# A nanobody against a HicB-like antitoxin

The starting design is a 122-residue nanobody (VHH) whose three CDR loops lie against a largely helical, acidic surface of its target, a HicB-like antitoxin domain-containing protein. All structures, and all gains, losses and neutral effects, are computed estimates rather than measurements.

Target: MQRIIKAEIYFDGESYCARTLDIDVFTQGKTLDEVIKNLKEAVALHLEDEVGYGLQGQSSILAMMEVAV

Starting nanobody: QVQLVESGGALVQPGGSLRLSCAASGFTFRSYVMRWYRQAPGKEREWVATIGRRGRYTAYEDSVKGRFTISRDDARNTVYLQMNSLKPEDTAVYYCAKEDDLGSYGFGGLSWGQGTQVTVSS

Computed backbone of the complex, before any changes:
């Protein structure tokens, strides 16, 4: 069964920021692509320590992005 | 008092192999993500490889995938970079890095060693 990690992505005026809701991960990037790349790594590193790592199948990230109108 | 001391850099022929070591002290080594970076002359320092705290997660920069292997030995407080099929483009000072904040994953800063020179020349 695939685990879904929920995240928020927003621009703080200088960087794109990403924060997960269900685990304690925060990261940044200069571009949207970069912050997504960094978030994927940070989540994978965080999950490495969890009991049952490697038994759950592939995890995924469901992200909401704040966009100014 | 965090200390990271890289060693193993050398002059080698293209196609050769080297194993770099990074001896760590001044922190609880097994609790931290460790990384290798490199800096070629006139260029910015670039990420090479990452190993998770449990040694199960690894990731590599595209140009080194399949040639470089990061590993760690928590009993010796040491992280390694095995470099095979070396190319002139791999010439750089290689630095190991400790992620300063466990929850910041690259955002909270890095502690660096002094570096070890790798030169690949025909």
């Amino acid at each position: 069964m695939q685990r879904i990690i929920k995240a928020e992505i927003y621009f703080d005026g200088e960087s794109y920021c990403a924060r997960t809701l269900d685990i304690d991960v925060f990261t940044q990037g200069k571009t949207l692509d970069e912050v997504i790349k960094n978030l994927k790594e940070a989540v994978a590193l965080h999950l490495e320590d969890e009991v049952g790592y490697g038994l759950q199948g592939q995890s995924s990230i469901l992200a909401m992005m704040e966009v100014a109108v | 008092q965090v200390q990271l001391v890289e060693s193993g850099g050398a002059l080698v022929q293209p196609g050769g192999s080297l194993r770099l070591s990074c001896a760590a002290s001044g922190f609880t080594f097994r609790s931290y993500v460790m990384r290798w970076y490199r800096q070629a002359p006139g260029k910015e320092r670039e990420w090479v490889a990452t190993i998770g705290r449990r040694g199960r997660y690894t990731a590599y920069e595209d140009s080194v995938k399949g040639r470089f292997t990061i590993s760690r030995d928590d009993a010796r407080n040491t992280v390694y970079l095995q470099m095979n099929s070396l190319k002139p483009e791999d010439t750089a000072v290689y630095y190991c890095a400790k992620e300063d904040d466990l929850g910041s994953y690259g955002f909270g800063g890095l502690s660096w060693g002094q570096g070890t020179q790798v030169t690949v020349s025909s």

Numbering is sequential along each chain. In CDR1, Val33 rests on target Leu45 and Arg35 forms a salt bridge with target Glu41. The CDR2 backbone, from Arg53 to Tyr57, hydrogen-bonds to target Glu48. In CDR3, Tyr105 lies between a target helix and strand, and Phe107 covers target Phe26 and Gln28. Each mutant is compared with the baseline, the best design so far.

## G52H/G103W/S104I/Y105L

Gly52 grazes target Leu45 and Glu48, while Gly103 and Ser104 brush target Phe26. Tyr105 contacts target Val25, Ala42, Leu45 and His46, hydrogen-bonding to the last. The mutant is predicted to impair binding severely and has no reliable pose. Crowding at the glycines or loss of the aromatic ring could be responsible.

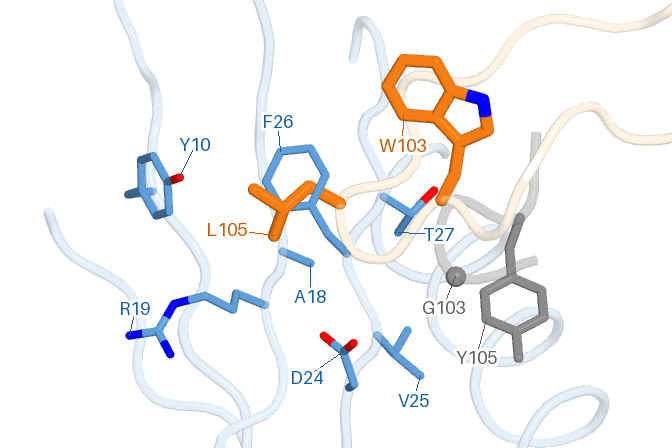
Y105L and G103W overlaid on the baseline pose near target Asp24, Val25 and Phe26, with old side chains gray, new ones orange and target residues blue. Dashes in these pictures mark polar contacts in a single prediction; some don't hold up in repeat predictions, and the text doesn't count them.

## V33I/R35S/G103L

Val33 touches target Leu45, Arg35 pairs with target Glu41, and Gly103 lies at the edge of target Phe26. Together these mutations are predicted to impair binding. The nanobody's placement becomes uncertain, but serine cannot replace the salt bridge, which is one plausible cost.

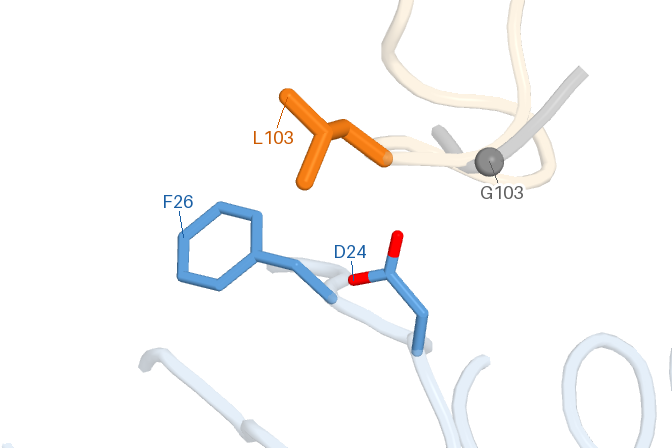
G103L overlaid on the baseline pose beside target Asp24 and Phe26.

## T50R/G52S/R53H/Y105F

Thr50 and Gly52 skim the target helix around Leu45. Arg53 bonds to target Glu48 and Asp49, and Tyr105 to target His46. Binding is predicted to be greatly impaired, and no dependable pose emerges. Histidine may fail to sustain the Asp49 salt bridge, and phenylalanine lacks a hydroxyl, but the four effects cannot be separated.

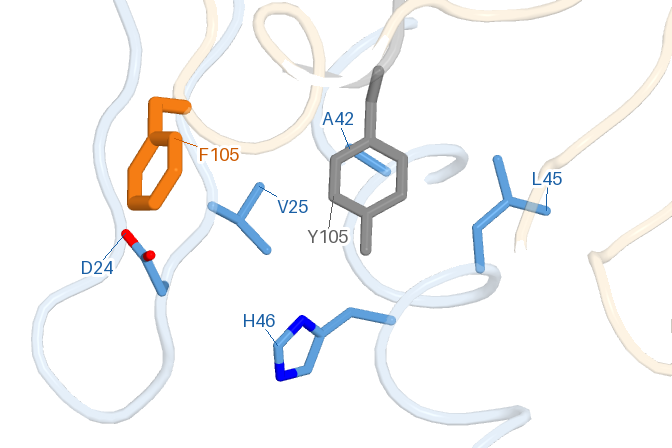
Y105F placed on the baseline pose among target Val25, Ala42, Leu45 and His46.

## R35L/R54G/R56G/G103L

Arg35 pairs with target Glu41, Arg54 and Arg56 flank target Glu48, and Gly103 just reaches target Phe26. This combination is predicted to impair binding sharply, leaving the pose unresolved. Removing three positive charges probably suits the acidic surface poorly, and the extra glycines may loosen CDR2.

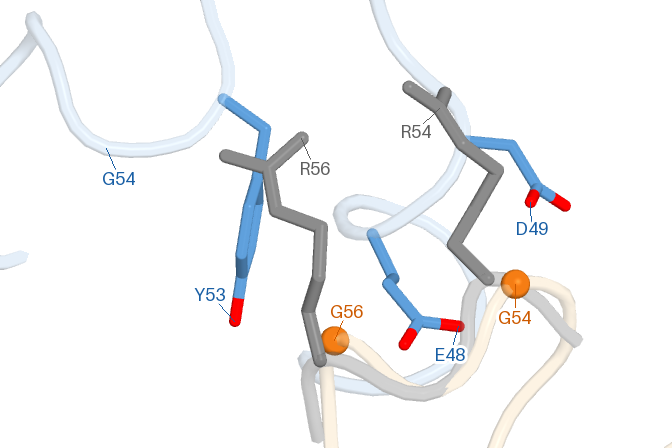
R56G and R54G placed on the baseline pose near target Glu48, Asp49 and Tyr53.

## R56K/D101N

Arg56 lies against target Glu48 and Tyr53, whereas Asp101 has no stable partner. Predicted binding is essentially unchanged, and the baseline stays. Lys56 keeps the packing and the backbone bond to Glu48, as befits a conservative exchange. Binder Tyr105 loses contact with target His46, suggesting that this interaction is dispensable.

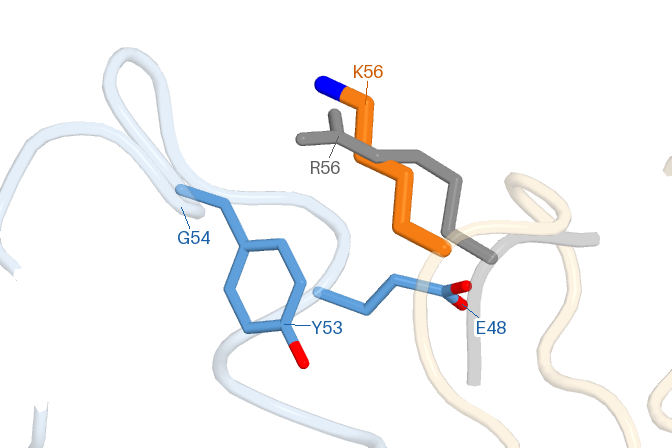
R56K beside target Glu48, Tyr53 and Gly54.

## G55Y

Gly55 hydrogen-bonds through its backbone to target Glu48. This single mutation is predicted to impair binding severely, and no trustworthy pose remains. Glycine allows backbone angles that are costly for other residues, so tyrosine may distort the loop or simply lack room.

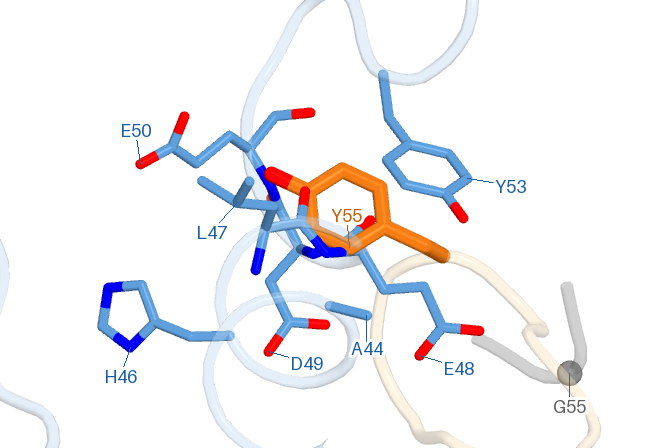
G55Y superimposed on the baseline pose near target Glu48, Asp49 and Tyr53.

## R35S/R53K/R54S/F107M

Arg35 and Arg53 form salt bridges with target Glu41 and Asp49, respectively. Arg54 leans on target Glu48 and Asp49, and Phe107 on target Phe26 and Gln28. The prediction is strongly impaired binding. Without a reliable pose the cause is uncertain, although positive charge is again withdrawn from an acidic site.

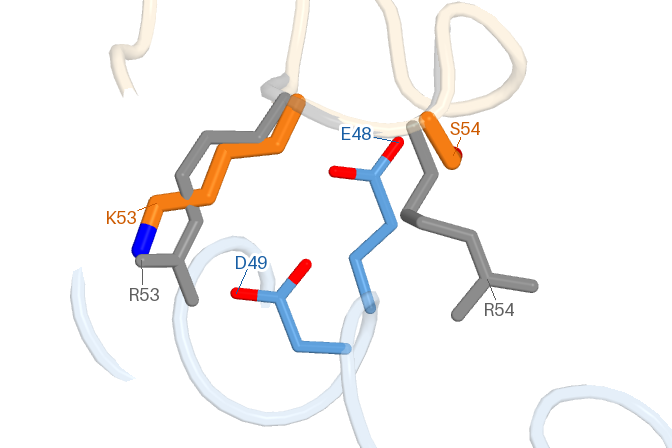
R53K and R54S superimposed on the baseline pose beside target Glu48 and Asp49.

## R56M/E99S/S104P/G106N

Arg56 contacts target Glu48 and Tyr53, Ser104 brushes target Phe26, and Glu99 and Gly106 make no lasting contact. The mutant is predicted to improve binding and becomes the baseline.

Met56 preserves the arginine's contacts, so charge appears unnecessary there. The pose shifts: Pro104 meets target Asn38 and Glu41, and Asn106 hydrogen-bonds to target Thr27 and the Gln28 backbone. Binder Thr50 settles against target Glu41, Tyr105 leaves target Ala42 and Leu45, and Asp101 approaches the like-charged target Asp49. The new CDR3 contacts may outweigh the costs, but no single mutation can be credited.

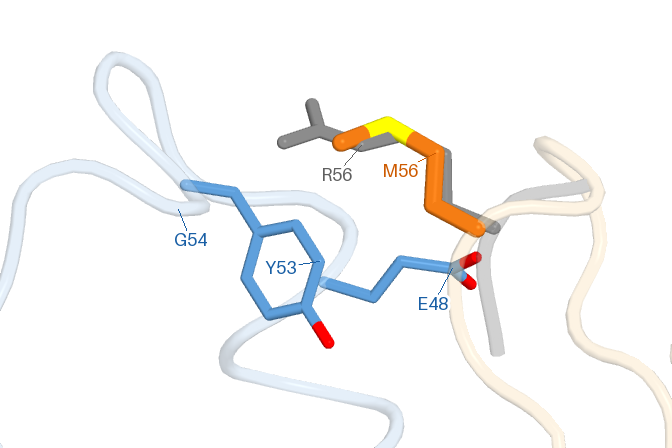
R56M beside target Glu48, Tyr53 and Gly54.

## D101S/L110N

Asp101 now sits close to target Asp49, while Leu110 has no steady target contact. Binding is predicted to improve, and both mutations are carried forward. Ser101 rests against target Leu45. Relief of charge repulsion is a possible explanation, although the paired change does not establish it.

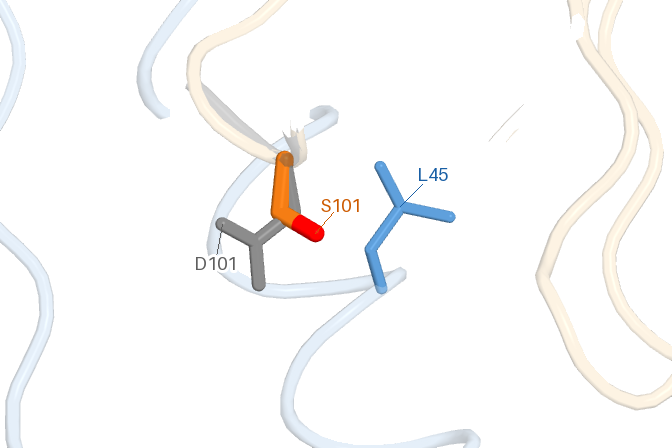
D101S beside target Leu45.

## S101D

This reversal replaces the serine touching target Leu45 and retains binder Asn110. It has little predicted effect on binding, so Ser101 stays. The aspartate again lies near target Asp49, apparently at little cost. L110N may therefore have contributed to the preceding gain, in a way the contacts do not explain.

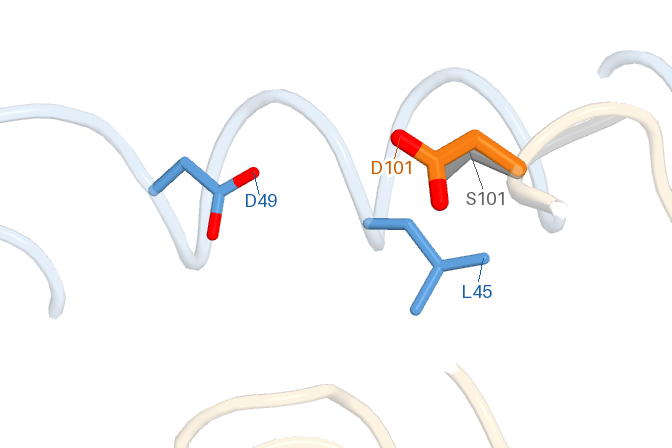
S101D near target Leu45 and Asp49.

## G55Y in the shifted pose

Gly55 still makes its backbone bond to target Glu48 in the current baseline. Tyrosine is again predicted to impair binding severely, with no credible placement. The same result in two backgrounds supports a local need for glycine's size or flexibility.

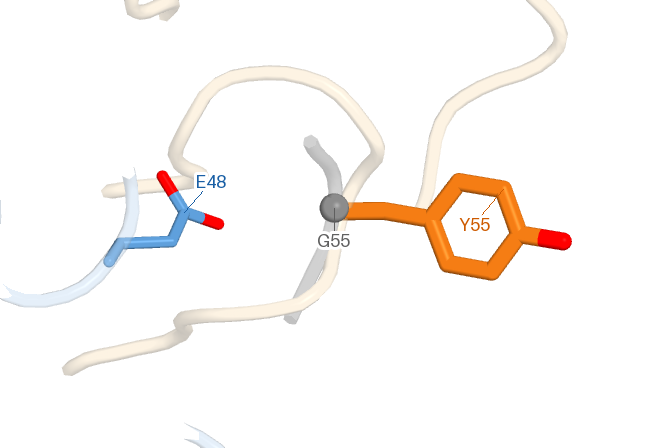
G55Y overlaid on the baseline pose at target Glu48.

## F107I

Phe107, originally against target Phe26 and Gln28, no longer has a persistent partner. Isoleucine is predicted to improve binding and joins the baseline. It makes no steady target contact either, so the contacts leave this gain unexplained.

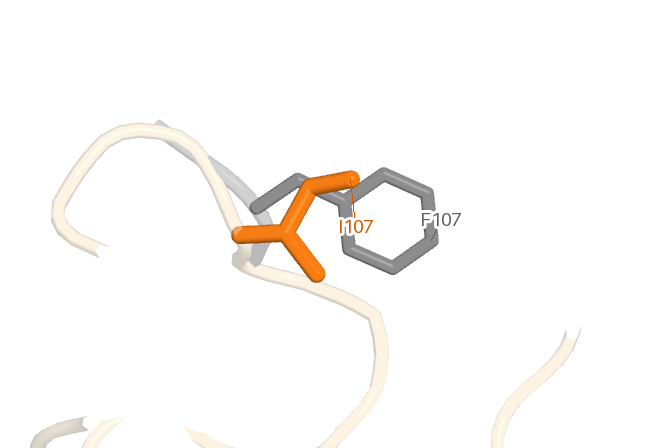
F107I, with no target residue near enough to be drawn.

## V33Y/Y57F/L102Y

Val33 touches target Leu45. Tyr57 spans target Glu41, Ala44, Leu45 and Glu48 and hydrogen-bonds to Glu41, while the Leu102 backbone bonds to target Thr27. The three mutations are predicted to impair binding greatly.

Tyr33 keeps its packing and adds a hydrogen bond to target Asp49, and Tyr102 retains the backbone bond. Phe57 packs as before but loses the Glu41 bond, and binder Ser101 leaves target Leu45. Those losses or the bulk of two new tyrosines may matter. An added hydrogen bond evidently does not guarantee a gain.

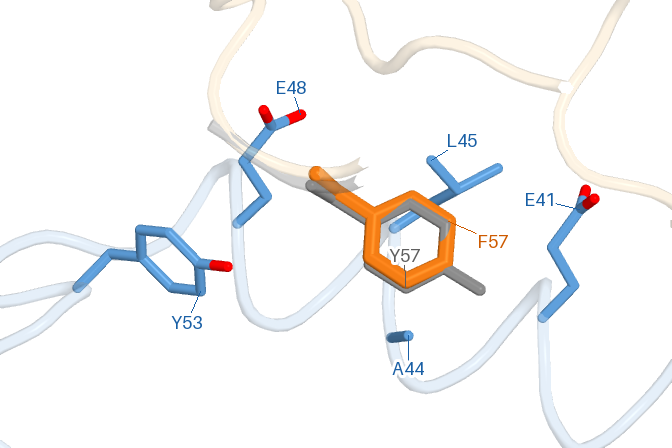
Y57F with target Glu41, Ala44, Leu45, Glu48 and Tyr53.

## F29V/R30S/P104Q

Phe29 and Arg30 lack stable target contacts, and Pro104 lies against target Asn38 and Glu41. With binding predicted to improve, this mutant becomes the baseline. Gln104 packs against target Lys37 and Glu41, and its backbone hydrogen-bonds to Asn38 and Glu41. Unlike proline, glutamine has a backbone NH to donate, which may help, though the CDR1 mutations could also contribute.

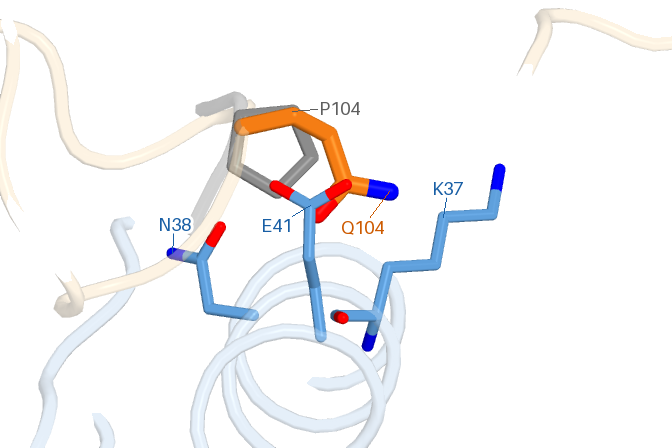
P104Q beside target Lys37, Asn38 and Glu41.

## T50Y/D100T/S101G/Y105R

Thr50 hydrogen-bonds to target Glu41, and Ser101 rests on target Leu45, which Asp100 only grazes. Tyr105 now covers target Glu34 and Lys37, with a backbone bond to Asn38. A large impairment of binding is predicted, and the pose becomes indeterminate. Tyrosine may be too large for position 50, and Arg105 could be repelled by target Lys37.

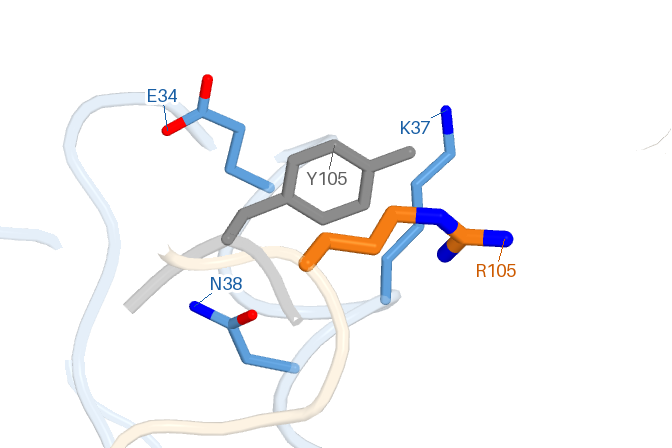
Y105R overlaid on the baseline pose near target Glu34, Lys37 and Asn38.

## Y57W

Tyr57 lies along the target helix from Glu41 to Glu48, its hydroxyl bonded to Glu41. Tryptophan leaves predicted binding about the same, and tyrosine is retained. Trp57 preserves the packing and the backbone bond to target Glu48 but lacks the Glu41 hydrogen bond. Broad aromatic coverage may thus matter more than the hydroxyl.

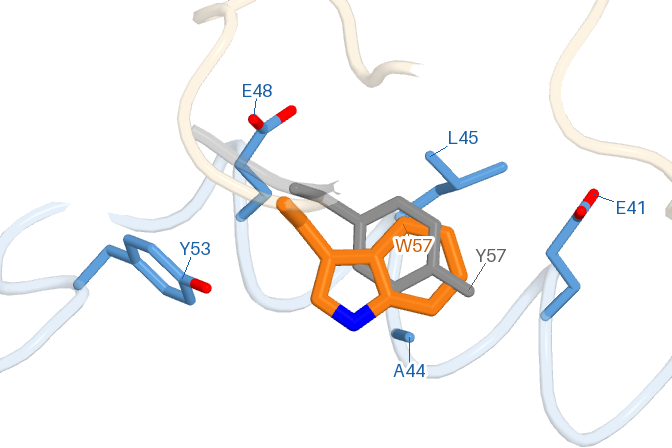
Y57W with target Glu41, Ala44, Leu45, Glu48 and Tyr53.

## Y57V

The same tyrosine, covering target Glu41, Ala44, Leu45 and Glu48, is changed to valine. This is predicted to impair binding severely. Val57 keeps the other contacts and touches target Tyr53, but loses Glu41 entirely. Binder Thr50 gains contact with target Leu45, while Asn106 loses its backbone bond to target Asn38. Since tryptophan is tolerated, the likely problem is valine's short reach along the helix.

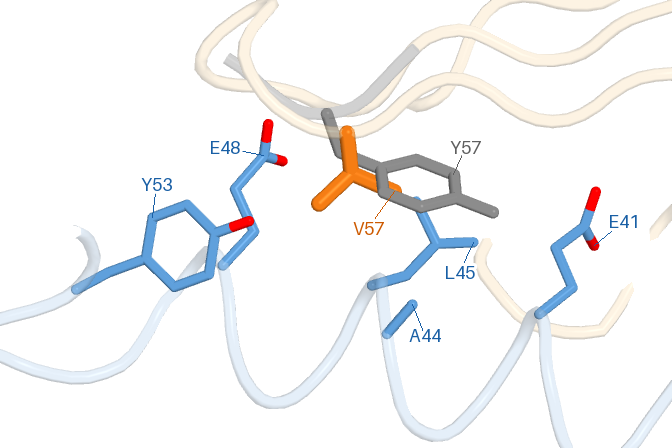
Y57V with target Glu41, Ala44, Leu45, Glu48 and Tyr53.

## The final design

The best design carries F29V/R30S/R56M/E99S/D101S/S104Q/G106N/F107I/L110N. It is predicted to bind far better than the starting nanobody, and its interface is modelled with confidence.

Final nanobody: QVQLVESGGALVQPGGSLRLSCAASGFTVSSYVMRWYRQAPGKEREWVATIGRRGMYTAYEDSVKGRFTISRDDARNTVYLQMNSLKPEDTAVYYCAKSDSLGQYNIGGNSWGQGTQVTVSS

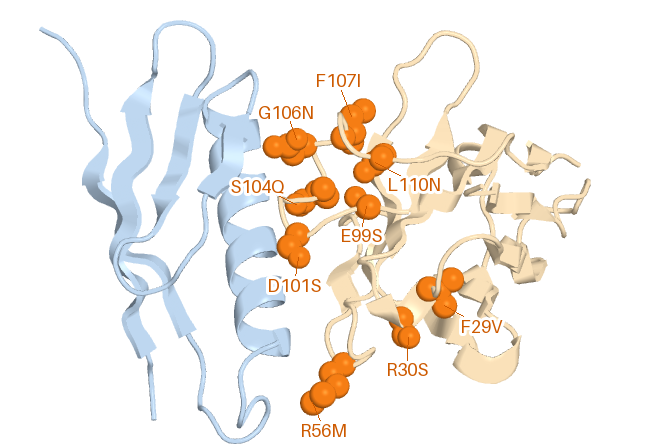
The final complex, with the target pale blue, the nanobody pale orange and side chains that differ from the start as orange spheres.

## What this target wants from a binder

The predictions favor a CDR2 backbone that holds target Glu48 through binder positions 53 to 57, with glycine at 55 and a large aromatic, tyrosine or tryptophan, at 57. Position 56 accepts long side chains with or without charge. Binder Arg35 and Thr50 engage target Glu41, Arg53 pairs with target Asp49, and Arg54 bonds to the target backbone. Compact Val33 and Ser101 meet target Leu45, although aspartate is tolerated at 101.

In CDR3, the favored arrangement is largely polar. Gln104, Tyr105 and Asn106 make backbone bonds to target Asn38, while Asn106 and the Leu102 backbone hold target Thr27. Isoleucine is preferred to phenylalanine at 107 despite lacking a steady contact.

The clearest changes to avoid are bulk at binder position 55 and a short side chain at 57. The predictions also disfavor replacing the arginines at 35, 53 and 54 or enlarging residues 33, 50, 52 and 103, though that evidence comes only from combined mutations.